Scientist: The target is an SH3 domain-containing protein from Pterygota, possibly one domain of it: MWVPTKNKKYGVAVYNWEGDTRYALPLEIGDTVQILEECEGWFRGFCIKNRSLKGIFPVSYVCIKSCRVENEGANEVVTPLEDPVVNEVTLVLREWGHIWKKLYLVSGSNQAAGVLCDGPNNEHGE

The starting minibinder is: MSPHPRRLLRRVYRAMMRVRREIRASGGGRASRRARRAYFRAMREFFDAVIAEVSGETAEYLRALMRSFAAKVQ

In silico complex, binder last:
Amino acid sequence: MWVPTKNKKYGVAVYNWEGDTRYALPLEIGDTVQILEECEGWFRGFCIKNRSLKGIFPVSYVCIKSCRVENEGANEVVTPLEDPVVNEVTLVLREWGHIWKKLYLVSGSNQAAGVLCDGPNNEHGE
Amino acid sequence: MSPHPRRLLRRVYRAMMRVRREIRASGGGRASRRARRAYFRAMREFFDAVIAEVSGETAEYLRALMRSFAAKVQ
């Protein structure tokens, strides 16, 4: 069912995803993940910044990226090979994501509506 | 980033602040359709301008980001 990757495989998140199960790996746009396994439409892996937390996420929520890897092992540093403009764009999208979360969390009264009823909808069911 | 996308980015921030104000004013409801559409349009124009200045894997990544953004702003 789950097929391990033959070589180290990395992606960068293109989706803010809270994950709705205990098996899910939450994603924030710009996160670098290592992909360990895949199974029909799903990846399993971890965020480089938090190697102890592994989970699954849809393949469409990350973009496979070439990365520079340094100090393999315990102190491994993984850096996506990206044009500097990507960093600027990513910062804009992360800033928006933080504003969005704060507004809904502060609102309390719409936590069901703030569950992104208008955002992550079943229409994208990929 | 060249000057053209930077000018568009300023418009994105303006539109974003409008959406934020309307959500706050509604007590956590949704911003008006007009404000949401203006924000989406500004972001789309910004992404298009940036993508035109890059190629290859970078362009693919930015297109994927734009698709992700579009799904959230509806």

All structures and binding effects here are computed, not measured.

Is binder Val12 to Phe a gain, a loss or neutral for binding?

Colleague: A large predicted gain, and this variant becomes the reference. In helix 1, Val12 has no steady target contact, whereas Phe reaches target Trp96, plausibly because its ring extends farther. The pose shifts, bringing binder Leu9 and Tyr13 against that tryptophan too.

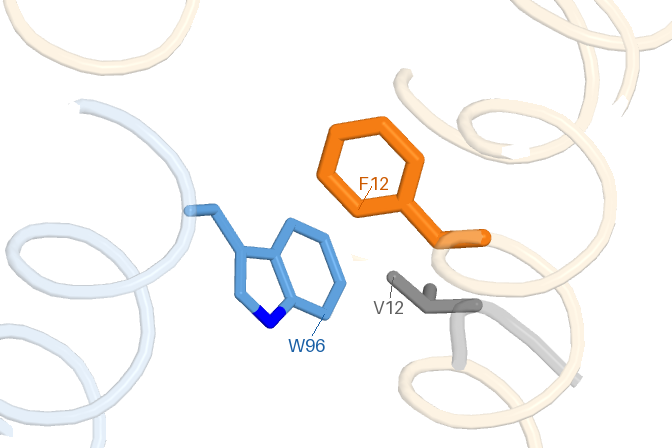
Binder Val12 to Phe beside target Trp96, with the old side chain gray, the new one orange and target residues blue. In every panel, a dashed line is a polar contact in that particular model; some don't hold up in repeat predictions, and the text doesn't count them.

Scientist: Does binding survive binder Phe46 to Ile plus Leu65 to Glu intact?

Colleague: No, it is predicted to weaken greatly. Phe46 in helix 2 touches target Val89, and Leu65 in helix 3 touches target Val14 and Ile29. The variant cannot be placed reliably. A charge on that nonpolar patch may be costly, but neither substitution is isolated.

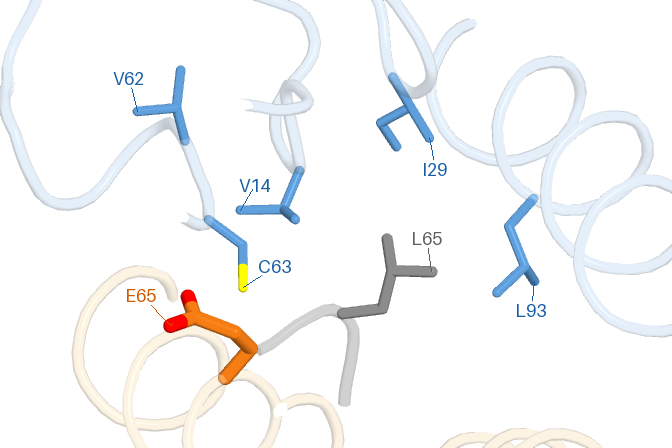
Binder Leu65 to Glu, overlaid on the reference pose, near target Val14, Ile29 and Leu93.

Scientist: Is complex formation favoured or disfavoured by binder Tyr61 to Asp?

Colleague: Disfavoured, in the prediction. This helix 3 tyrosine covers target Val12, Val14, Cys63 and Val86 and hydrogen-bonds to Thr90. In a shifted pose, Asp keeps target Val86 and forms a salt bridge with Lys65, apparently too little to replace the ring.

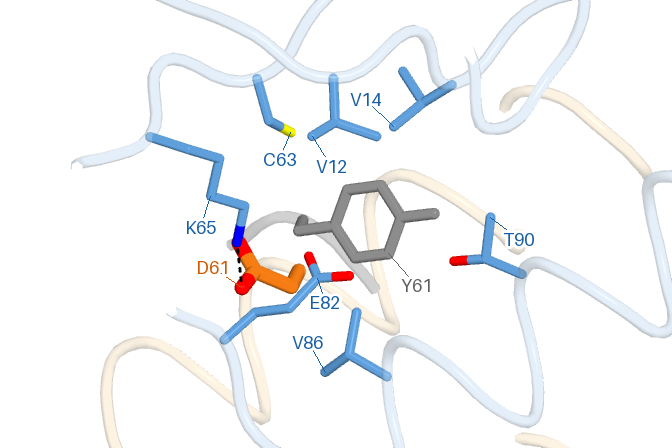
Binder Tyr61 to Asp among target Val12, Val14, Cys63, Lys65, Val86 and Thr90.

Scientist: Is binding diminished with binder Phe12 to Ala and Phe69 to Gln?

Colleague: Yes, predicted binding is diminished. The pose shifts, with Ala still touching target Trp96 but offering less surface. Phe69 in helix 3 contacts target Ile29, Leu93, Trp96 and Trp100, while Gln only grazes the first two.

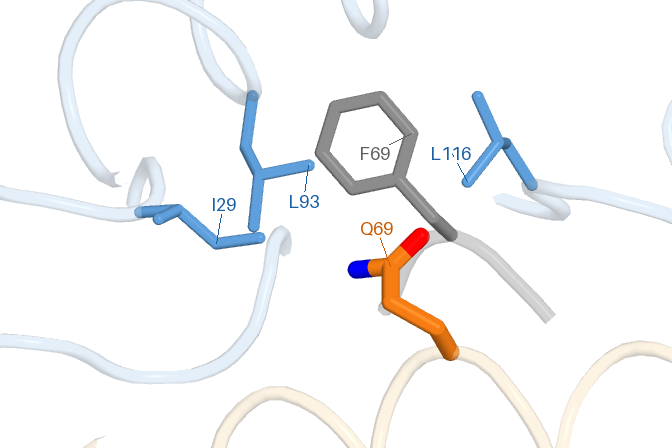
Binder Phe69 to Gln near target Ile29 and Leu93, with the old binder overlaid on the new pose.

Scientist: Binder Phe12 to Ala alone would impair recognition. True?

Colleague: True, and severely, by the prediction. Ala again meets target Trp96 in a shifted pose, but a methyl group seems a poor replacement for a ring. The previous variant loses less, suggesting that binder Gln69 softens the damage.

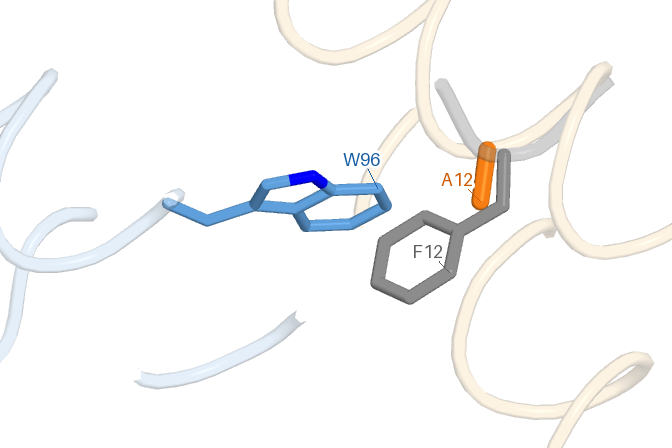
Binder Phe12 to Ala beside target Trp96, with the old binder overlaid on the new pose.

Scientist: Is binder Phe12 to Met with Glu60 to Arg harmful or helpful?

Colleague: Very harmful, as modelled. The pose moves and Met loses steady contact with target Trp96. Position 60 in helix 3 only brushes target Cys63 either way, so the missing ring is the likelier cause, though the charge reversal could contribute.

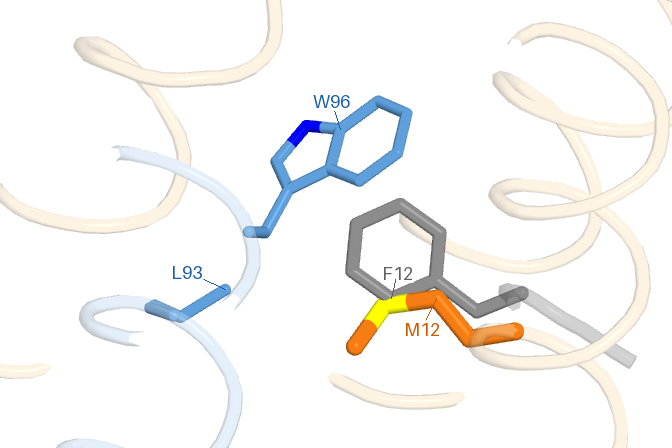
Binder Phe12 to Met near target Leu93 and Trp96.

Scientist: How would you label binder Tyr13 to Arg with Phe69 to Leu: gain, loss or neutral?

Colleague: A large predicted loss. Arg in helix 1 trades target Trp96 for a salt bridge with Glu95, and Leu retains only target Leu93. As the pose shifts, binder Leu9 and Phe12 also leave the tryptophan, which may explain the damage.

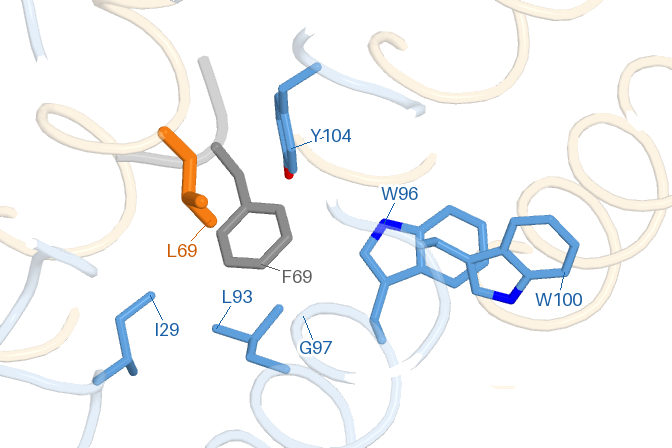
Binder Phe69 to Leu near target Ile29, Leu93, Trp96 and Trp100.

Scientist: Does binding survive binder Arg6 to Ile intact?

Colleague: No, it is expected to weaken. Arg6 in helix 1 forms a salt bridge with target Glu88, while uncharged Ile finds no lasting partner. The lost charge pair probably accounts for it.

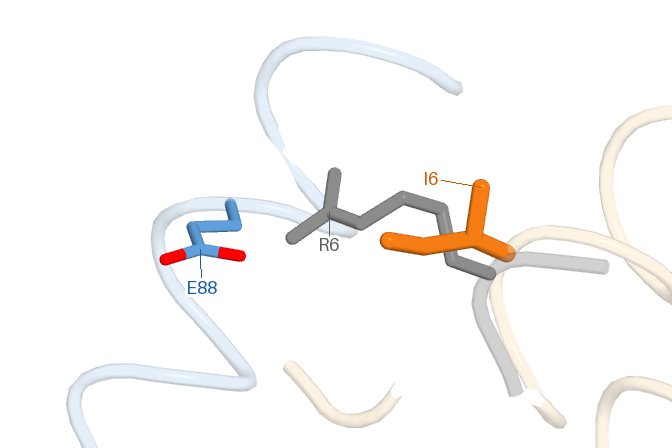
Binder Arg6 to Ile near target Glu88.

Scientist: Do binder Arg6 to Val and Leu9 to Met favour or disfavour the complex?

Colleague: They are predicted to disfavour it. Met in helix 1 preserves leucine's contacts with target Val92 and Trp96, but Val gives up the bridge to target Glu88, again suggesting that this pairing helps the reference.

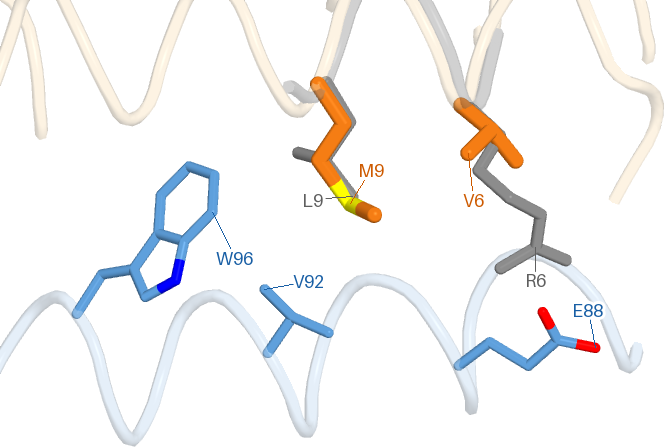
Binder Arg6 to Val and Leu9 to Met beside target Glu88, Val92 and Trp96.

Scientist: Is binding diminished with binder Leu65 to Trp and Ser68 to Trp?

Colleague: Yes, sharply, in the prediction. Trp65 loses target Val14 while reaching Leu93 and Arg94. Nearby in helix 3, Ser68 hydrogen-bonds to the target Val14 backbone and touches Tyr15; Trp instead meets target Ile29, Gly97 and Trp100. Two bulky rings may fit poorly here.

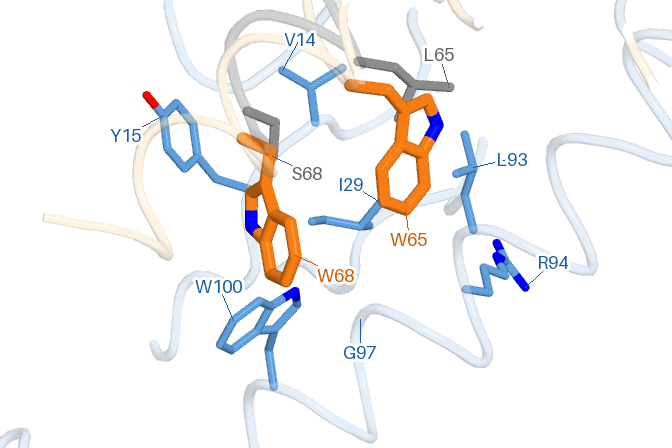
Binder Leu65 to Trp and Ser68 to Trp among target Val14, Tyr15, Ile29, Leu93 and Trp100.

Scientist: Binder Lys72 to Leu would impair recognition. True?

Colleague: Not true; predicted recognition stays about steady, and the reference stands. Both residues rest against target Trp100 from helix 3, so a hydrocarbon stretch seems sufficient. A backbone hydrogen bond to target Tyr104 disappears at little apparent cost.

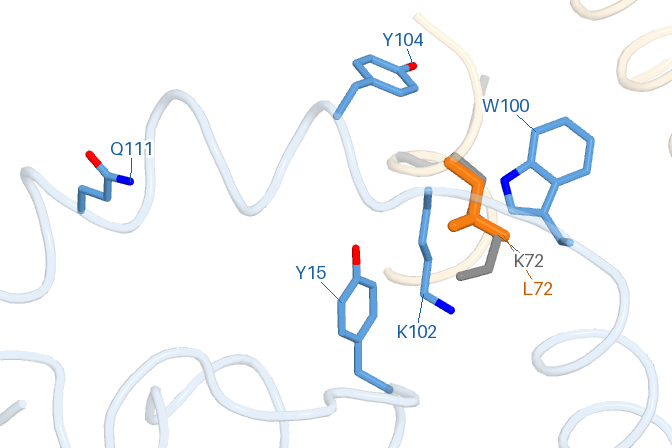
Binder Lys72 to Leu near target Trp100 and Tyr104.

Scientist: Is binder Met1 to Tyr with Thr58 to Asp harmful or helpful?

Colleague: Helpful, as modelled, and both enter the reference. Tyr in the opening loop keeps contact with target Val85 and Glu88 but loses a backbone hydrogen bond. In helix 3, Thr58 touches only target Val86; Asp adds a salt bridge to target Lys65 and a hydrogen bond to the Asp83 backbone. These may outweigh the like charge of nearby target Glu82 and the loss of binder Arg6's bridge, though neither substitution appears alone.

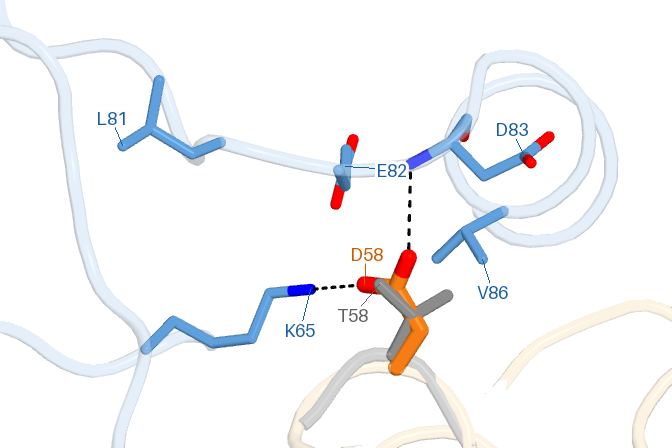
Binder Thr58 to Asp among target Lys65, Glu82, Asp83 and Val86.

Scientist: Gain, loss or neutral for binder Tyr61 to Phe with Lys72 to Leu?

Colleague: Roughly neutral for predicted binding, so neither is kept. Phe preserves tyrosine's packing without the hydrogen bond to target Thr90, and Leu still meets target Trp100. Given the earlier Asp result, position 61 seems to need its ring more than its hydroxyl.

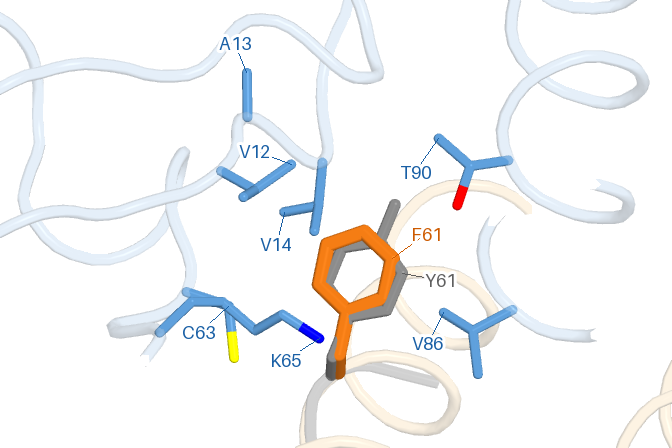
Binder Tyr61 to Phe among target Val12, Val14, Cys63, Val86 and Thr90.

Scientist: Does binding survive binder Ala64 to Met and Phe69 to Gln intact?

Colleague: Yes, and it is predicted to improve, making this the reference. Ala64 in helix 3 touches target Val14, and the longer Met also reaches Cys63, perhaps covering that nonpolar patch better. Gln keeps target Leu93 but loses Ile29 and Trp96, while binder Arg20 gains a hydrogen bond to the target Ile99 backbone. Either substitution could be responsible.

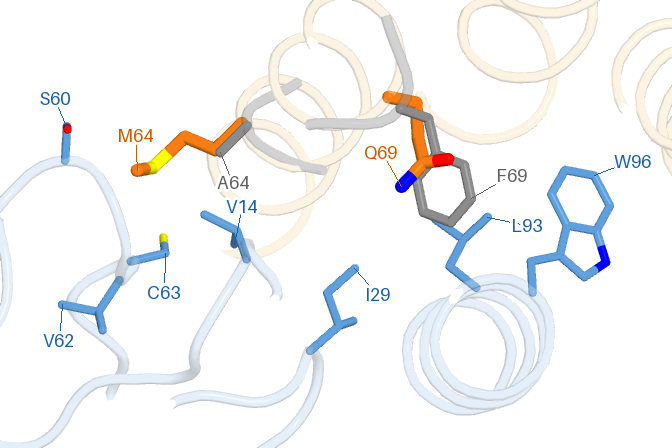
Binder Ala64 to Met and Phe69 to Gln near target Val14, Ile29, Cys63, Leu93 and Trp96.

Scientist: Is the complex favoured or disfavoured by binder Phe12 to Ile with Arg24 to Phe?

Colleague: Strongly disfavoured, by computation. Ile still touches target Trp96 but has no flat aromatic face. Arg24 in helix 1 lies against target Leu103, which Phe hardly reaches. Both changes may cost something.

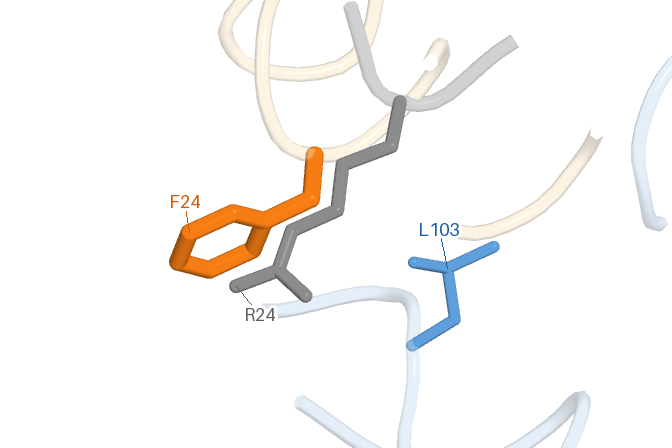
Binder Arg24 to Phe beside target Leu103.

Scientist: Is binding diminished by binder Phe12 to Gln?

Colleague: Yes, predicted binding falls steeply. Gln keeps contact with target Trp96, so touching it is apparently insufficient: a polar amide probably matches the indole less well than a phenyl ring does. Binder Arg20 also loses its hydrogen bond.

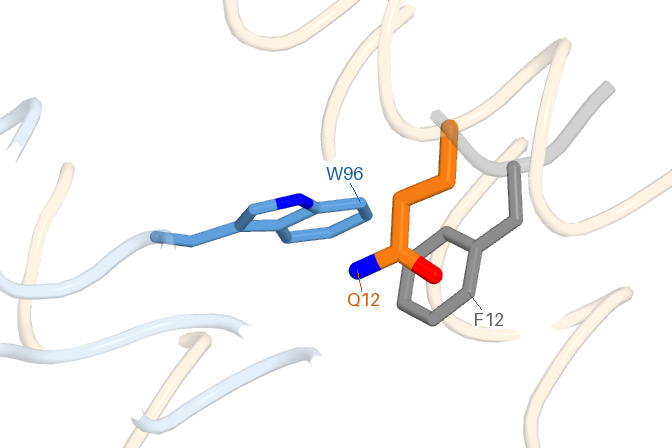
Binder Phe12 to Gln beside target Trp96.

Scientist: Binder Asp58 to Trp with Met64 to Val would impair recognition. True?

Colleague: True, the predicted impairment is large. Trp lies against target Lys65, Leu81, Asp83 and Val86 but forfeits aspartate's salt bridge and hydrogen bond. Val keeps target Val14 but misses Cys63, and binder Glu57 loses its hydrogen bonds to target Ser66. Added bulk apparently cannot repay those losses.

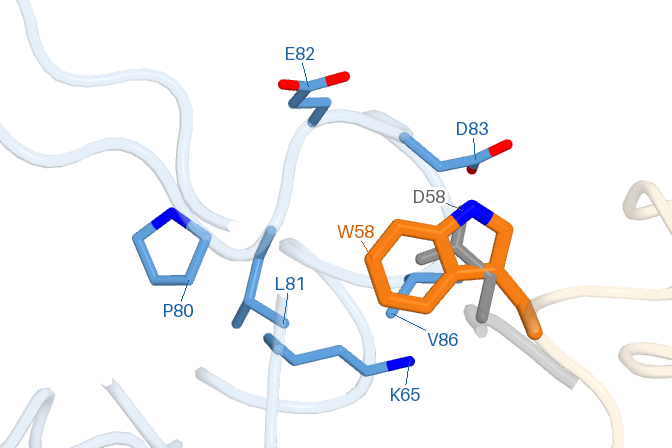
Binder Asp58 to Trp among target Lys65, Leu81, Asp83 and Val86.

Scientist: Which design ranks best overall?

Colleague: The one carrying binder Met1 to Tyr, Val12 to Phe, Thr58 to Asp, Ala64 to Met and Phe69 to Gln. It has a confidently modelled interface and is predicted to bind far better than the start: YSPHPRRLLRRFYRAMMRVRREIRASGGGRASRRARRAYFRAMREFFDAVIAEVSGEDAEYLRMLMRSQAAKVQ

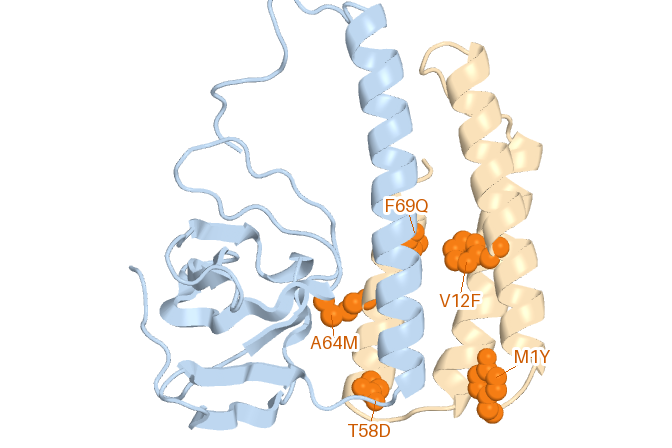
The final complex, with the target pale blue, the binder pale orange and side chains that differ from the start as orange spheres.

Scientist: What does this target want from a binder?

Colleague: The predictions favour Phe at binder position 12 against target Trp96, flanked by binder Leu9 and Tyr13, and an aromatic ring at 61 over target Val12, Val14, Cys63 and Val86. On evidence from paired substitutions, they also favour binder Asp58 beside target Lys65, binder Met64 reaching target Cys63, and binder Leu65 and Ser68 along target Val14. Binder position 72 accepts Lys or Leu, and 69 can do without a ring.

They disfavour Val, Ala or Gln at binder position 12, and probably Met or Ile, as well as Asp at 61 and removing Arg6 while it pairs with target Glu88. Less certainly, since each comes with another substitution, they argue against Glu at binder position 65, Arg at 13, and Trp at 58, 65 or 68.